# Swapping side chains on a minibinder for a DUF4288 protein

The target is a DUF4288 domain-containing protein from the Terrabacteria group. Its binding site consists mainly of beta strands, with a neighbouring helix and loops.

Target sequence: MTVDSSHTQETSFYIAVVLFESSSTTNDRPLYEECFILIQANSLEEAREKALLYSRQQECSYQNQYNDTITWTCKQIIDVNSVLYDDFSNVTEIYARHFRNYAAYCQFEPLLSGEEL

Starting minibinder, 91 residues: SELEKELRQALAELREAYLKALGGSPEEVEKEIAKKTFTIPLQTANGLETITFRYSQAEEVLKKLTEEEQKQFVNSIARIQKRPAADILLQ

Computed backbone of the complex, before any changes:
């Protein structure tokens, strides 16, 4: 007697990094939003499908306070991968990127290093 | 319903964001908010579709949607509240 446990496949956690771009009818400087999305899926392929669907579902447009039409579109799905660690605890590292060009990093976004804590 | 309460909360937060950004008399501000137009996507049986509505129509729109579409609708409106209302970043 076999119980078909293959249909209850064990899920895993993935992280997707998605870039959204805004546009405005009156302002030609787009605003960008980088989202880090935790996804529960049975495979990397399913996680990619979920990331794509989520990204399309976040596209929208609306009028801001000045009656400009703001439109958000998915610019790029930058990465979809397994989380680094899925033993969620008080402190859990779920995503990391590696790079060599520190000067470009600083010019890109002077966030934490450029702001007094 | 639970989704109706969530929608009213999301709309209230959007309204407050607009109020902070707009000046003028309360009557003029409310008229401006009521007219704000939104277009959001919904996954339907026919694929990904969009709907367009005014702030004042959001509760009516919700009632015409399936339960799954209602969840998406409420989430999309709540998400807009968390994005800047304009391309203006606070400096």
């Amino acid at each position: 007697m076999t119980v078909d446990s293959s249909h209850t496949q064990e899920t895993s956690f993935y992280i997707a990094v998605v870039l959204f771009e805004s546009s405005s009818t009156t302002n030609d400087r787009p605003l960008y939003e980088e989202c880090f999305i935790l996804i529960q899926a049975n495979s990397l392929e399913e996680a990619r499908e979920k990331a794509l669907l989520y990204s399309r579902q976040q596209e929208c447009s609306y009028q801001n306070q000045y009656n400009d039409t703001i439109t958000w579109t998915c610019k790029q799905i930058i990465d979809v991968n397994s989380v680094l660690y899925d033993d969620f605890s008080n402190v859990t590292e779920i995503y990391a990127r590696h790079f060599r060009n520190y000067a470009a990093y600083c010019q890109f976004e002077p966030l934490l290093s450029g702001e007094e804590l | 319903s639970e989704l109706e309460k969530e929608l009213r909360q999301a709309l209230a937060e959007l309204r407050e964001a607009y109020l902070k950004a707009l000046g003028g008399s309360p009557e003029e501000v409310e008229k401006e908010i009521a007219k704000k137009t939104f277009t959001i996507p919904l996954q339907t049986a026919n694929g990904l579709e969009t709907i367009t509505f005014r702030y004042s129509q959001a509760e009516e729109v919700l009632k015409k949607l399936t339960e799954e579409e209602q969840k998406q609708f409420v989430n999309s409106i709540a998400r807009i509240q968390k994005r800047p209302a304009a391309d203006i970043l606070l400096q």

All structures and binding effects here are computed rather than measured, so they may be mistaken. Each candidate is made from, and compared with, the best design so far, and only gains carry forward. Residues are the binder's unless assigned to the target.

## p.Arg79Glu/p.Asp87Phe

What happens when helix 4 has one charge reversed and another replaced by a ring?

Result: A large predicted loss. Arg79 forms a salt bridge with target Glu33, Asp87 only grazes the target, and the candidate cannot be placed reliably. Repulsion between the glutamates is plausible, though neither swap is isolated.

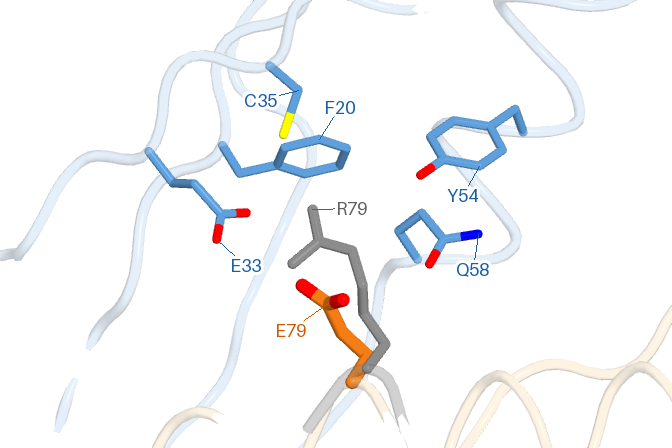
p.Arg79Glu on the earlier pose near target Glu33 and Gln58, with the old side chain gray, the new orange and target residues blue. In every panel, a dashed line is a polar contact in that particular model; some don't hold up in repeat predictions, and the text doesn't count them.

## p.Leu89Met

How does a more flexible side chain fare late in helix 4?

Result: Predicted binding is essentially unchanged. Packing against target Leu31 gives way to a backbone hydrogen bond with target Gln65, perhaps an even trade.

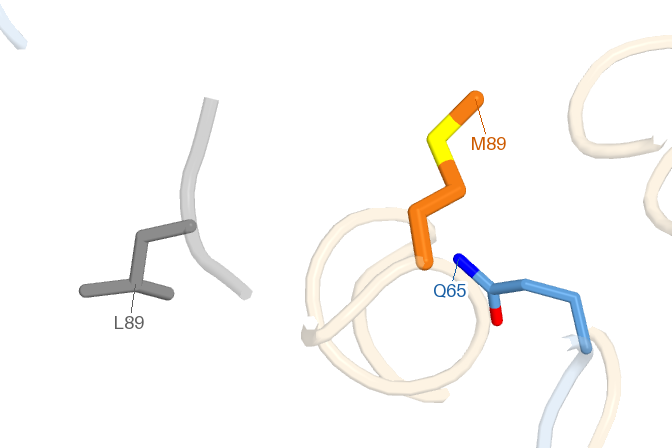
p.Leu89Met beside target Gln65, with the old binder overlaid on the new pose.

## p.Leu22Lys/p.Lys36Asn/p.Ile80Trp

What comes of charging helix 1, shortening a loop side chain and adding bulk to helix 4?

Result: These swaps are expected to hurt badly, and no dependable pose emerges. Originally, Leu22 rests on target Gln65, Lys36 hydrogen-bonds to target Asn64, Gln65 and Asn67, and Ile80 fits against target Cys60 and Tyr62. Lost bonds or crowding by tryptophan could be responsible.

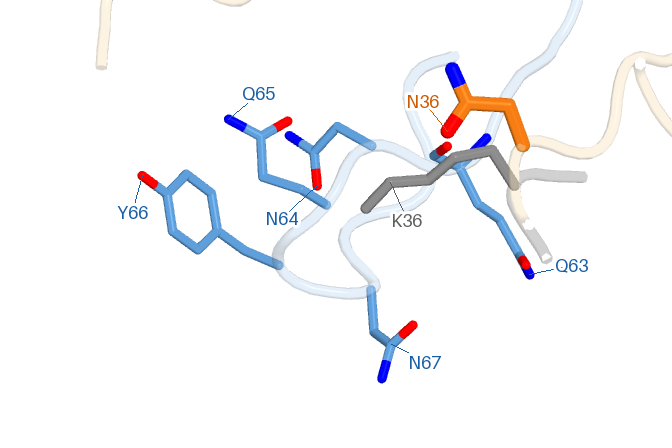
p.Lys36Asn beside target residues Gln63 to Asn67.

## p.Arg83Leu/p.Ala85Pro

What do leucine and proline do in helix 4?

Result: The predicted loss is large, leaving the binding pose uncertain. Arg83 lies against target Trp72, pairs with target Glu33 and hydrogen-bonds to the backbone of target Gln58. Leucine cannot supply those polar bonds. Ala85 has no lasting contact, but proline may distort its helix.

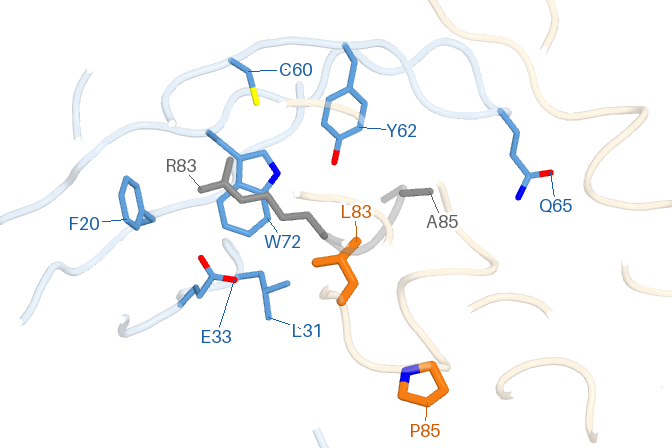
p.Arg83Leu/p.Ala85Pro with target residues including Glu33, Tyr62 and Trp72.

## p.Gln43Leu/p.Arg79Lys

What if strand 1 becomes more hydrophobic while helix 4 trades one positive residue for another?

Result: A predicted gain, and both swaps carry forward. Leu43 packs against target Leu53, which glutamine only brushes, while Lys79 preserves the salt bridge to target Glu33. The leucine pairing may explain the gain, but either swap could contribute.

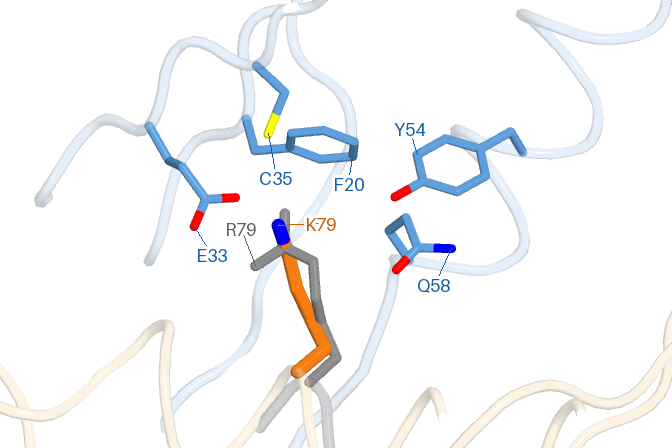
p.Arg79Lys near target Phe20, Glu33 and Gln58.

## p.Phe38Arg

How does a charge compare with an aromatic ring in strand 1?

Result: This swap alone is expected to hurt severely. Phe38 packs against target Tyr62, whereas the arginine version has no trustworthy pose. The aromatic contact probably anchors the strand.

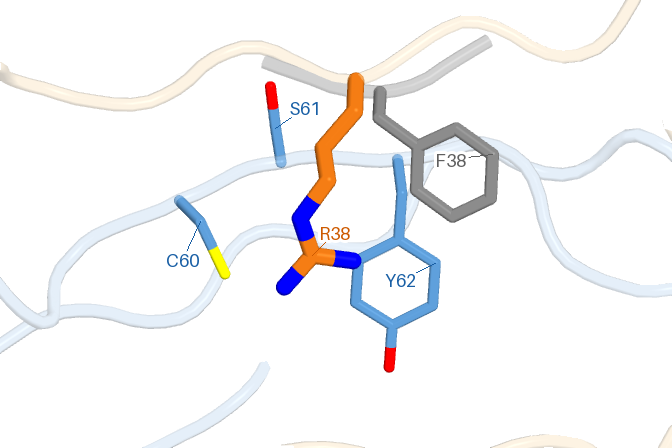
p.Phe38Arg beside target Cys60, Ser61 and Tyr62.

## p.Thr37Glu/p.Pro41Thr/p.Leu89Ala

What follows from two swaps in strand 1 and a smaller residue in helix 4?

Result: Together they are expected to help, and all three are kept. Glu37 retains backbone pairing with target Gln63. Where Pro41 simply packs, Thr41 hydrogen-bonds through its backbone to target Gln57 and also bonds to the backbone of target Glu59. Ser76 gains a bond to target Gln57, and position 89 stays marginal. Threonine's hydrogen-bond donors, which proline lacks, may suit this polar patch.

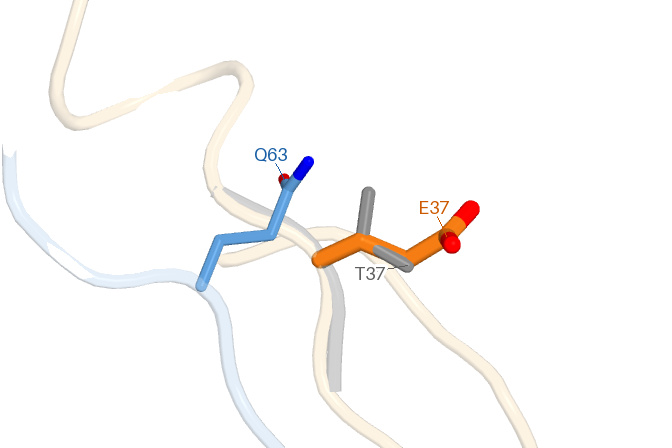
p.Thr37Glu beside target Gln63.

## p.Arg83Met/p.Asp87Tyr

What happens when two charges in helix 4 become neutral?

Result: A predicted loss. Met83 gives up arginine's contacts with target Glu33 and Trp72. Asp87, which now packs against target Ile70, becomes a tyrosine that merely skims target Leu117. The missing salt bridge is a likely contributor.

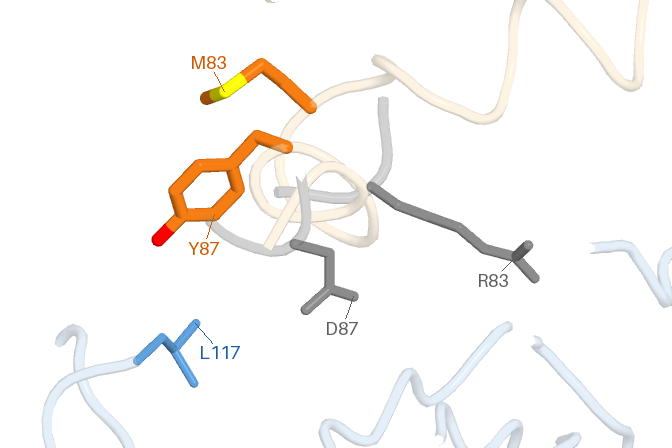
p.Arg83Met/p.Asp87Tyr with target Leu117, the old binder overlaid on the new pose.

## p.Lys36Arg/p.Ile80Leu/p.Asp87Glu

How do conservative swaps in the loop and helix 4 fare?

Result: The combination is expected to hurt. Arg36 trades a hydrogen bond to target Asn67 for packing, Leu80 adds contact with target Cys60, and Glu87 leaves target Ile70 to bond with target Asn64. Thr41 loses its backbone bond to target Gln57. These mixed changes point to no single cause.

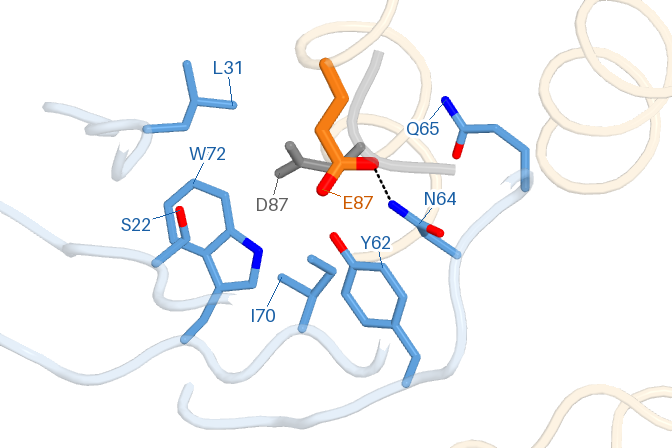
p.Asp87Glu near target Tyr62, Asn64 and Ile70.

## p.Glu37Thr/p.Thr41Pro/p.Lys79Arg

What if three positions in strand 1 and helix 4 return to their starting residues?

Result: Reverting brings a predicted loss. Backbone pairing with target Gln63 and the bridge to target Glu33 survive, but position 41 loses its hydrogen bonds, Ser76 its bond to target Gln57, and position 79 its bond to target Gln58. This thinner polar network may account for the decline.

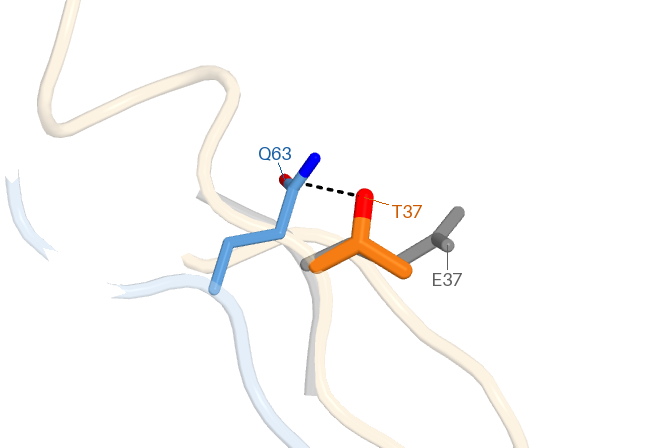
p.Glu37Thr beside target Gln63.

## p.Lys35Gly

Does removing a side chain from helix 2 matter?

Result: The prediction hardly moves. Lysine and glycine both just graze target Gln63, so there seems little contact to lose. Lys35 stays.

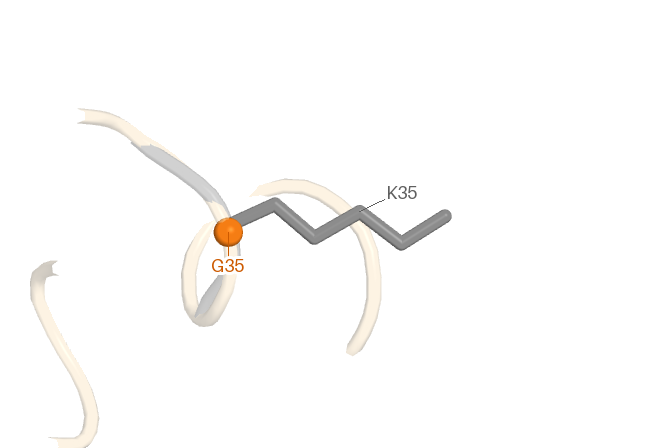
p.Lys35Gly, with no target residue near enough to draw.

## p.Glu37Arg

What does a charge reversal do in strand 1?

Result: It is expected neither to help nor to hurt. Arginine keeps the same backbone bonds and packing with target Gln63, suggesting that the backbone matters more here than charge. Glu37 remains.

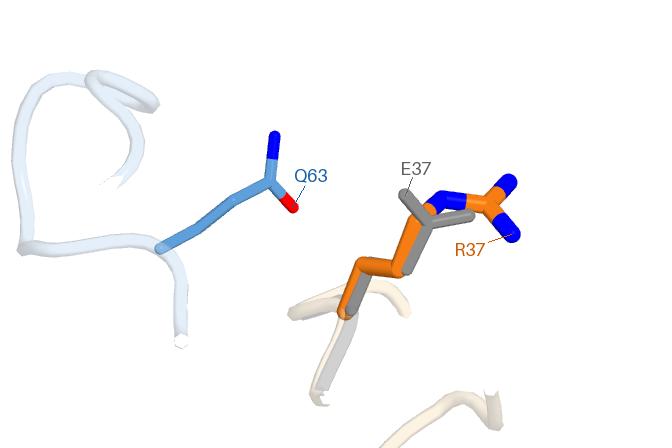
p.Glu37Arg beside target Gln63.

## p.Thr41Ile/p.Ser76Asn/p.Asp87Glu

What if strand 1 loses a hydroxyl and two helix 4 side chains grow?

Result: The outcome is a predicted loss. Ile41 keeps its contacts with target Gln57 but lacks the hydroxyl to bond with the backbone of target Glu59. That may outweigh the new contacts of Asn76 with target Gln58 and of Glu87 with target Ser22 and Leu31, though the effects cannot be separated.

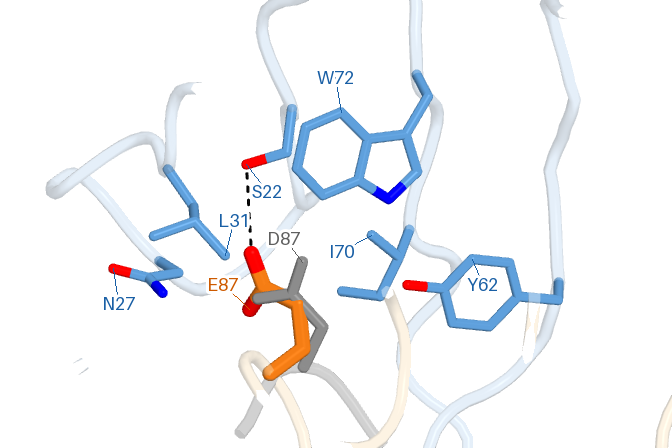
p.Asp87Glu near target Ser22, Leu31 and Ile70.

## p.Lys79Phe/p.Ile88His/p.Leu90Trp

How does helix 4 fare with three new aromatic side chains?

Result: They are expected to hurt. Phe79 forfeits the salt bridge to target Glu33 and the hydrogen bond to target Gln58, His88 loses isoleucine's packing against target Tyr62, and Trp90 finds no steady partner. The rings apparently offer nothing in return.

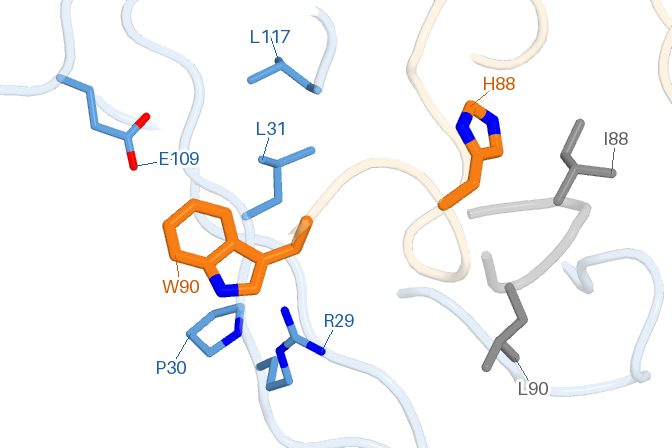
p.Ile88His/p.Leu90Trp near target Arg29, Leu31 and Leu117, the old binder overlaid on the new pose.

## p.Pro84Phe

What happens when phenylalanine replaces the proline in helix 4?

Result: A large predicted gain, and the swap is kept. Pro84 touches target Leu31, whereas Phe84 packs against target Tyr62 and Asn64. Ile80 also regains target Cys60, although Lys79 loses its bond to target Gln58. Aromatic packing and a more regular helix are both plausible reasons.

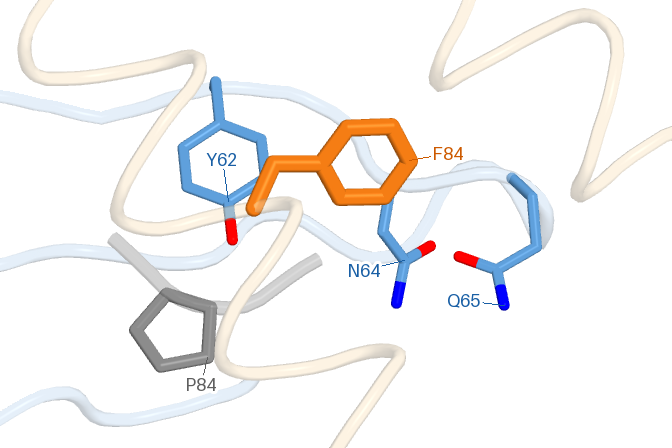
p.Pro84Phe near target Tyr62, Asn64 and Gln65, the old binder overlaid on the new pose.

## p.Lys36Ala/p.Lys79Arg/p.Phe84Ala

What comes of alanines in the loop and helix 4, with arginine restored at 79?

Result: This candidate shows a predicted loss. Ala36 drops the hydrogen bonds to target Asn64 and Asn67, and Ala84 still meets target Tyr62 but no longer target Asn64. Arg79 keeps the salt bridge and adds a bond to target Gln58, seemingly too little to compensate.

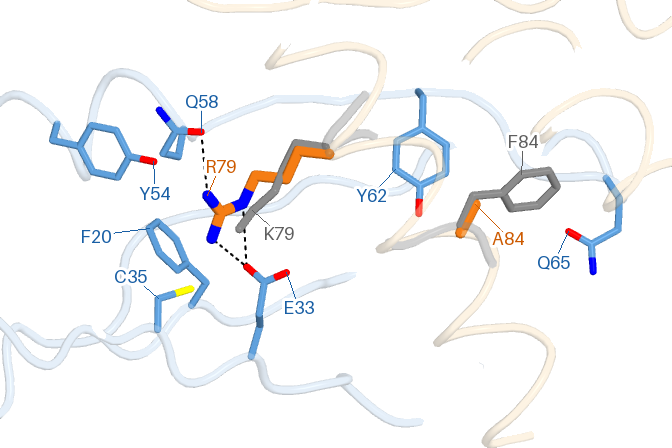
p.Lys79Arg/p.Phe84Ala with target residues including Glu33, Gln58 and Tyr62.

## Which design comes out best?

The best design carries p.Thr37Glu/p.Pro41Thr/p.Gln43Leu/p.Arg79Lys/p.Pro84Phe/p.Leu89Ala. It shows a large predicted gain over the start, with a confidently modelled interface.

Final sequence: SELEKELRQALAELREAYLKALGGSPEEVEKEIAKKEFTITLLTANGLETITFRYSQAEEVLKKLTEEEQKQFVNSIAKIQKRFAADIALQ

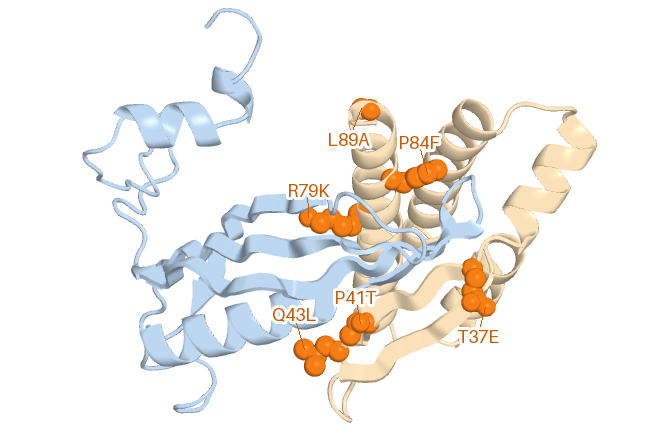
The final complex, with the target pale blue, the binder pale orange and side chains that differ from the start as orange spheres.

## What does this target want from a binder?

The predictions favor a strand whose backbone pairs with target Gln63 and Ser61 through positions 37 and 39, with either charge tolerated at 37. They favor hydrophobic packing around target Tyr62, supplied by Phe38, Ile80 and Phe84. Both phenylalanines have support from single swaps.

Evidence from combined swaps is less direct. It favors positive residues at 79 and 83 facing target Glu33, lysine at 36 bonding to target Asn64 and Asn67, and threonine at 41 beside target Gln57 and Glu59.

The predictions argue against arginine at 38 and proline at 84 and, more tentatively, against acidic or hydrophobic residues at 79, hydrophobic residues at 83, and losing the hydroxyl at 41.